The binder covered the N-terminal strand of a DUF1524 domain-containing protein from Bacillota, along with a neighbouring, partly hydrophobic patch that included the face of a helix.

Target sequence: MIKFHQDHMYPYSAFDHTKELKNLTLPNGETPNDKKIEEWKKKRNTLANLQLLEGGENQSKKDTSLEDWLVANKATVKYLPDEIDFKLENFDEFLEKRKKLMVNELVKILGATEDDEASEAETV

Starting binder sequence: QPPLATWDVTMELPNGAILRARVLFLRDDPPPRFDIEVRPRGEVDDDAIQMFADLALGFAKEEIARQQ

Here is the predicted structure of the unmutated complex.
């Protein structure tokens, strides 16, 4: 038996600091508005931001930034997007790239190549 | 403490291996807390185990959303 616990790759709490988030510059050059921040708060719990760490909850990385945590743990991370900075302003790109990697792995495991069962539409 | 909810999920791979997972919803307060226990039977590599655990977690989260 293998035991995992759910862990937020971008920390859950990172999206609670509205003033700090409004100081970011998005890839399009704009700052996040309230609508974007609420969108991020919903997206932080989707599978594309969740990894499974082996062991109990007490071994979680908790509030450690993904960038800092990867210094020691990169080799254990599944579906880590390439060629991206893991800064907060890049969260949408991270989610899209990671979702694509997860779907590609699912297709390999199931041998599915048809669109009618694409798991991208069922990722929560 | 007992979990708030549990789900049992089973998947058979094309090679006949069977993956069983139990998803435990432990805490509803932010952040929500989940544990996943996987019991593989047959020839299964670690990548398949990880992807199955991810799918099982996704199923549990969808079921919670449907009940709300």
């Amino acid at each position: 038996m293998i035991k995992f616990h759910q862990d937020h790759m971008y920390p859950y709490s990172a999206f609670d600091h509205t003033k700090e988030l409004k100081n970011l510059t998005l890839p399009n050059g704009e700052t996040p508005n309230d609508k974007k921040i609420e969108e991020w708060k919903k997206k932080r719990n989707t599978l594309a931001n969740l990894q499974l760490l082996e062991g109990g909850e007490n071994q979680s990385k908790k509030d450690t930034s993904l960038e800092d945590w990867l210094v020691a743990n990169k080799a254990t991370v599944k579906y880590l997007p390439d060629e991206i900075d893991f800064k907060l302003e890049n969260f949408d790109e991270f989610l899209e790239k990671r979702k694509k990697l997860m779907v590609n792995e699912l297709v390999k495991i199931l041998g599915a190549t048809e669109d009618d069962e694409a798991s991208e539409a069922e990722t929560v | 403490q007992p979990p708030l909810a549990t789900w049992d999920v089973t998947m058979e791979l094309p090679n006949g291996a069977i993956l069983r997972a139990r998803v435990l919803f432990l805490r509803d307060d932010p952040p929500p807390r989940f544990d996943i226990e996987v019991r593989p039977r047959g020839e299964v590599d670690d990548d398949a185990i990880q992807m199955f655990a991810d799918l099982a977690l996704g199923f549990a989260k969808e079921e919670i959303a449907r009940q709300q």

In the starting complex, the binder's third strand paired with target Ile2, Phe4 and Gln6, and the loop before it lay against target His8 and Tyr12. The binder's helix extended from target Phe4 to Met102, Leu106 and Ile109. All structures and binding outcomes described here were computed rather than measured. Every mutation was in the binder, and each mutant was compared with the reference, the best design up to that point.

Pro32→Ala with Gln50→His outperformed the starting design in silico. Loop residue 32 kept its backbone hydrogen bond to target Gln6. In the helix, His50 retained the glutamine's contact with target Lys78 and also reached Phe4. Packing between the two rings may have helped, although neither mutation was tested alone. This mutant became the reference.

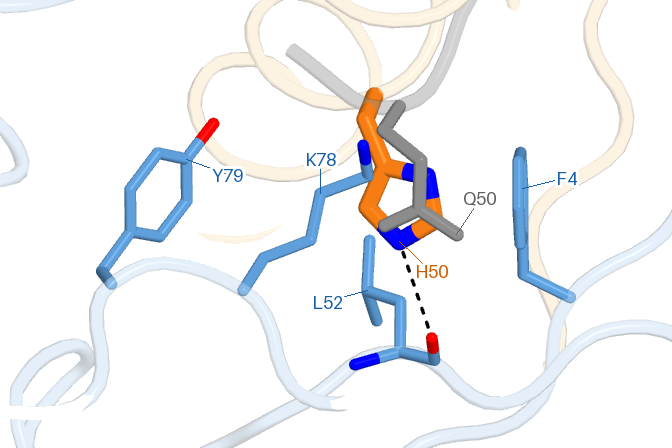
Gln50→His near target Phe4, Leu52, Lys78 and Tyr79, with the old side chain in gray, the new one in orange and target residues in blue. Throughout, dashed lines are the polar contacts of just the one model drawn; a bond that most other predictions lack is treated as absent in the text.

Asp54→Thr ranked higher and was carried forward. This helix position exchanged contacts with target Leu52 and Met102 for one with Leu47, while binder Pro40 and Leu57 lost contact with target Ile2 and Leu47, respectively. The gain plausibly came from removing a charge from hydrophobic surroundings, where a carboxylate is costly to bury.

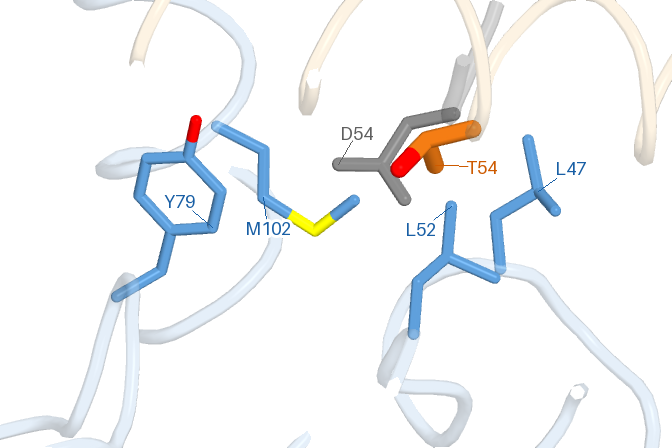
Asp54→Thr with target Leu47, Leu52, Tyr79 and Met102.

For Leu13→Ile, Glu37→Lys and Leu57→Ala together, predicted binding was much weaker. Residue 13 still only grazed target Ile109, and Lys37 added target Lys3 to its Met1 contact. The short Ala57 no longer reached target Gln6. Binder Phe34 also lost its backbone bond to Gln6, and Thr54 its contact with target Leu47. Loosened packing around the helix was one possible cause.

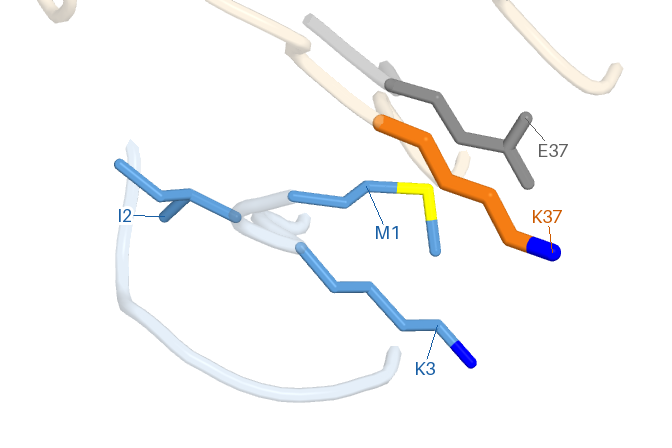
Glu37→Lys beside target Met1, Ile2 and Lys3.

Pro30→Asp left the ranking essentially unchanged. The aspartate stayed against target Tyr12 and added a hydrogen bond to it, but binder Phe34 lost both its packing and its backbone bond with target Gln6. These effects may have offset each other, and Pro30 was retained.

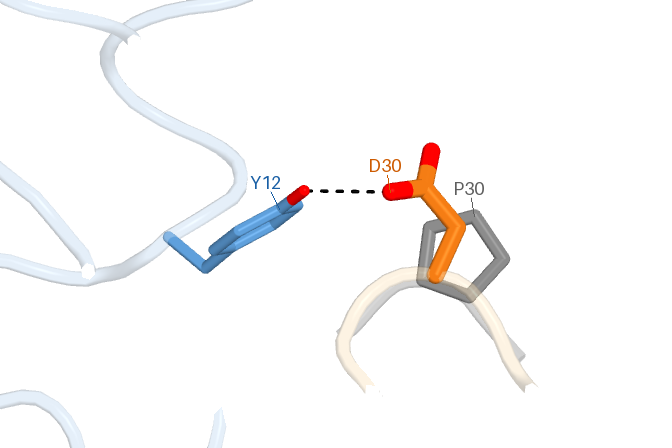
Pro30→Asp next to target Tyr12.

The mutant carrying Arg39→Ser, Met51→Glu and Ala53→Trp was far less likely to bind, by the model. No reliable complex was obtained, so only the former contacts could be interpreted. Arg39 had touched target Met1, Ala53 had rested on Phe4, and Met51 had nestled among Tyr79, Met102, Glu105, Leu106 and Ile109. A charge in that largely hydrophobic pocket, beside another glutamate, was probably unfavorable, and tryptophan may have crowded position 53.

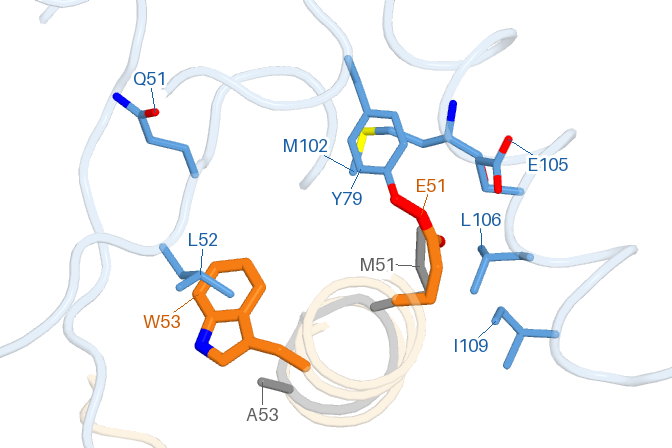
Met51→Glu and Ala53→Trp with target Leu52, Tyr79, Met102, Glu105, Leu106 and Ile109.

The combination of Glu12→Arg, Asp29→Gly and Val44→Ala was expected to be a stronger binder and became the reference. None of these positions, one in the first strand and two in loops, touched the target consistently before or after. The contacts therefore did not explain the gain, which may have reflected the binder's fold or its less negative charge.

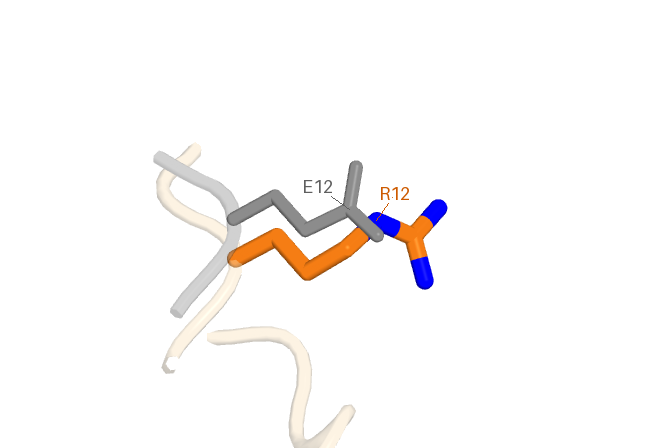
Glu12→Arg, with no target residue close enough to be drawn.

Pro31→Val with Ala32→Arg underperformed in silico. The loop lost its hold: the packing of Pro31 on target His8 and Tyr12, the backbone bond from residue 32 to Gln6, and the Pro30 contact with Tyr12 all disappeared. Binder Ile36 and His50 gained contacts with target Phe4 and Leu52, respectively, but these apparently did not compensate. The rigid proline may have been holding the loop in shape.

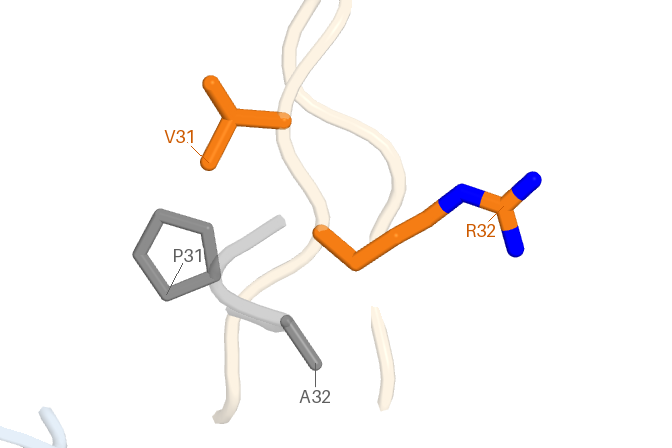
Pro31→Val and Ala32→Arg, with the old binder laid onto the new pose and no target residue near enough to show.

Arg33→Gln, Glu43→Asp and Ala53→Gly together ranked about level with the reference and were not kept. Strand residue 33 gave up a salt bridge with target Glu57 and merely brushed Gln6, while residue 43 remained away from the interface. Gly53 lost the contact with target Phe4 and only skimmed Leu52. Elsewhere, binder Asp35 gained a hydrogen bond to target His5 and Ile36 met Leu52, possibly balancing the losses.

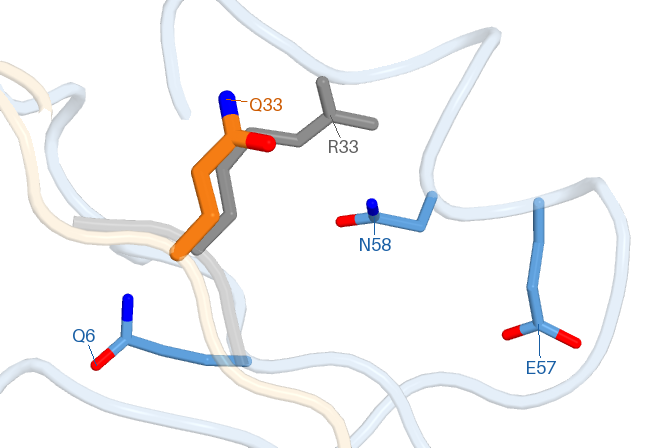
Arg33→Gln with target Gln6, Glu57 and Asn58.

Pairing Arg33→Gln with Arg41→Glu made little difference to predicted binding, and the reference stood. The salt bridge to target Glu57 was again lost, residue 41 made no lasting contact in either form, and binder Leu57 regained target Leu47. Both Gln33 mutants thus suggested that this salt bridge was dispensable.

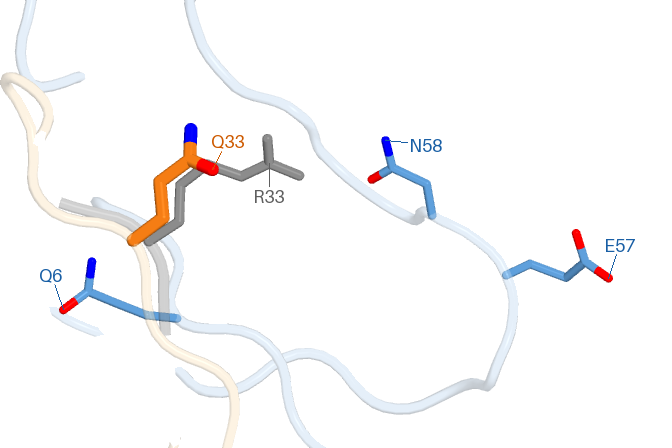
Arg33→Gln in this mutant, shown with target Gln6, Glu57 and Asn58.

With Phe34→Leu, Asp35→Glu and Ile49→Glu, the design ranked far lower. The model could not place it on the target with confidence. In the reference, Phe34 had paired with and lain against target Gln6, Asp35 had formed a salt bridge with Lys3, and Ile49 had covered Ile2 and Phe4. The charge introduced against those two hydrophobic residues was the likeliest cause, though it was not isolated.

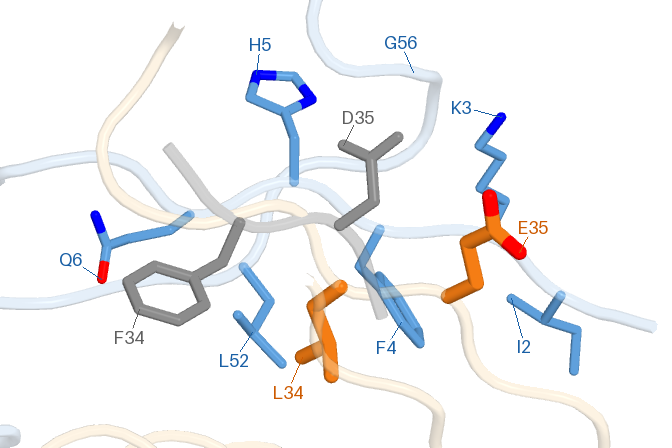
Asp35→Glu and Phe34→Leu laid onto the earlier design's pose, with target Ile2 through Gln6, Leu52 and Gly56.

Leu26→Arg with Ala48→Pro performed comparably to the reference in silico and was set aside. Residue 26, in the second strand, lost a marginal contact with target Glu57, and binder Asp35 lost its salt bridge to target Lys3. Pro48 touched target Ile109 as alanine had, probably because proline is readily accommodated near the start of a helix.

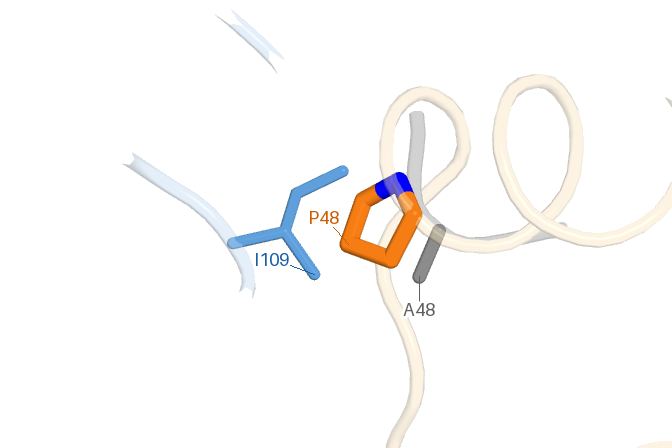
Ala48→Pro beside target Ile109.

Predicted binding was similar after Ala32→Met and Ile36→Leu, so neither was adopted. Both residues kept their backbone bonds, to target Gln6 and Phe4 respectively, as suits interactions that do not use the side chain. New packing of Leu36 on target Leu52 and of binder Leu57 on target Leu47 brought no evident benefit.

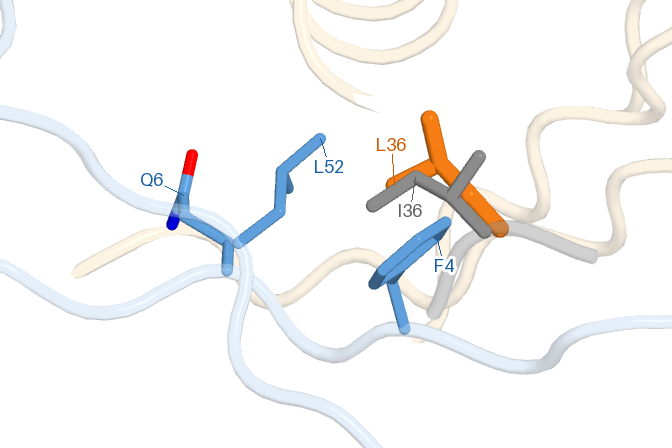
Ile36→Leu with target Phe4, Gln6 and Leu52.

Ile36→Met, Asp47→Gln and Leu57→Tyr gave what was expected to be a much weaker binder. Met36 still paired with target Phe4. Gln47 traded a salt bridge with target Lys78, and an unfavorable proximity to Glu105, for a backbone hydrogen bond with Tyr79. Tyr57 hydrogen-bonded to target Gln6 and reached Leu47 and Leu50, and binder Lys61 bonded to the backbone of target Asn45. However, binder Phe34 parted from Gln6 and Asp35 lost its packing on target Lys3. The bulky tyrosine may have gained its contacts at the strand's expense.

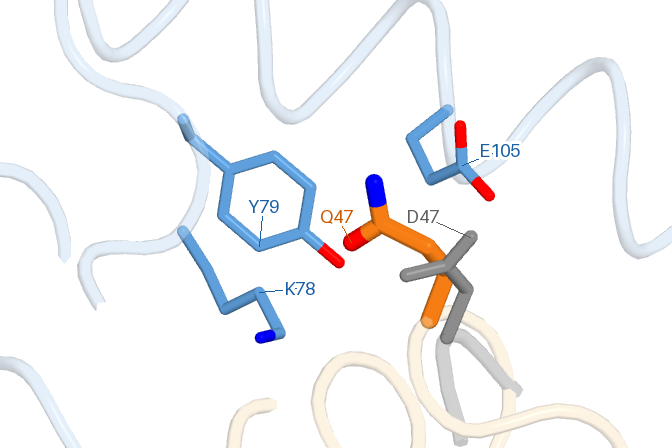
Asp47→Gln with target Lys78, Tyr79 and Glu105.

Pro31→Asp with Phe34→Tyr was less likely to bind, by the model. Tyr34 preserved the phenylalanine's interactions with target Gln6. Asp31, however, left target His8 and Tyr12 for a salt bridge with Lys62, close to the like-charged Glu57. Binder Arg27 in turn paired with Glu57 while approaching Lys62. As in the Val31 mutant, loss of the proline's packing was the more probable cause.

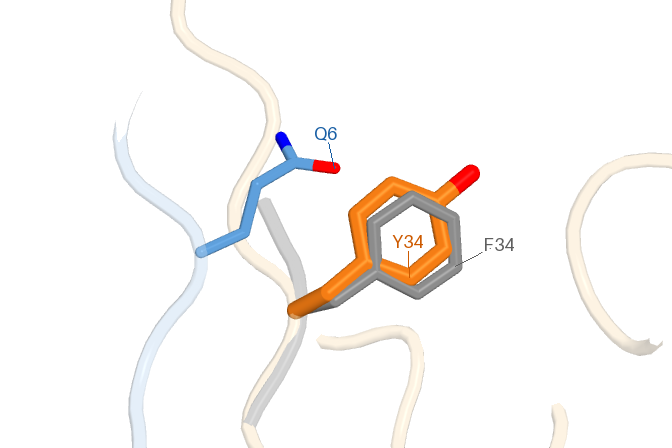
Phe34→Tyr next to target Gln6.

Arg39→Leu ranked about the same as the reference and was not retained. The leucine made only glancing contact with target Met1, on which the arginine had rested. Binder His50 and Leu57 gained contacts with target Leu52 and Leu47, respectively, while Asp35 lost target Lys3. Arginine therefore appeared unnecessary at this end of the strand.

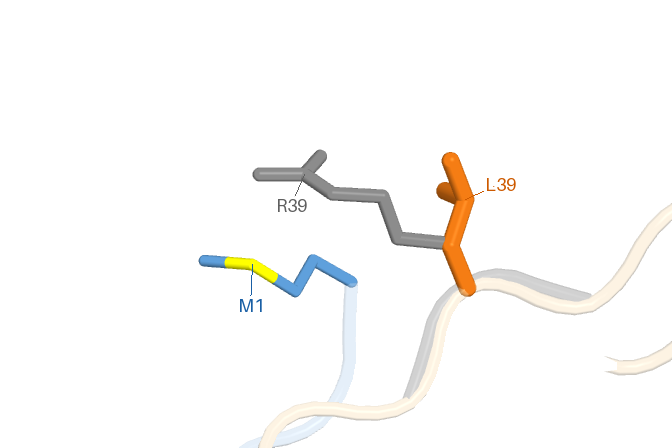
Arg39→Leu beside target Met1.

Phe34→Met with Asp35→Met neither outperformed nor underperformed the reference in silico. Met34 maintained the backbone bond and packing with target Gln6. Met35 replaced the salt bridge to target Lys3 with packing on Lys3 and His5, and binder Leu57 touched target Leu47. Neither the aromatic ring nor the charge seemed essential to strand pairing.

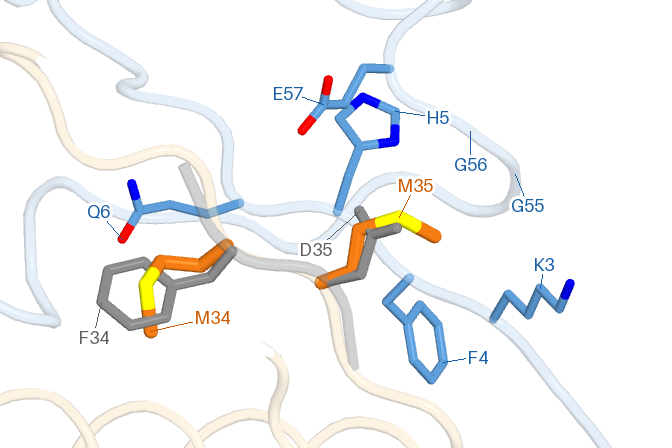
Asp35→Met and Phe34→Met with target Lys3 through Gln6 and Gly55 through Glu57.

The best design overall carried Glu12→Arg, Asp29→Gly, Pro32→Ala, Val44→Ala, Gln50→His and Asp54→Thr. It ranked far higher than the starting design, and its interface was predicted with confidence.

Final binder sequence: QPPLATWDVTMRLPNGAILRARVLFLRDGPPARFDIEVRPRGEADDDAIHMFATLALGFAKEEIARQQ

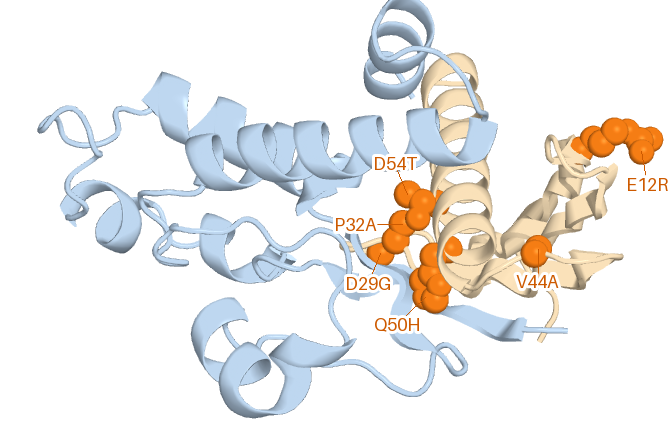
The final complex, with the target in pale blue, the binder in pale orange and side chains that differ from the start as orange spheres.

The predictions favored a binder whose strand residues 34, 36 and 38 paired through the backbone with target Gln6, Phe4 and Ile2, preceded by a loop with Pro31 against target His8 and Tyr12. Some side-chain variation was tolerated along this strand, including loss of the salt bridges to target Lys3 and Glu57. On the helix, the predictions favored hydrophobic Ile49 over target Ile2 and Phe4, Met51 in the pocket lined by target Tyr79, Met102, Leu106 and Ile109, and uncharged Thr54 against target Leu47. His50 beside target Phe4, a small residue at 53 and a medium-sized leucine at 57 completed the preferred surface.

The main feature to avoid was an acidic side chain facing the hydrophobic patch, shown directly at binder position 54 and suggested at 49 and 51. Replacing Pro31, enlarging residue 53, and shrinking or enlarging Leu57 also accompanied weaker predicted binding, although each was tested only alongside other mutations.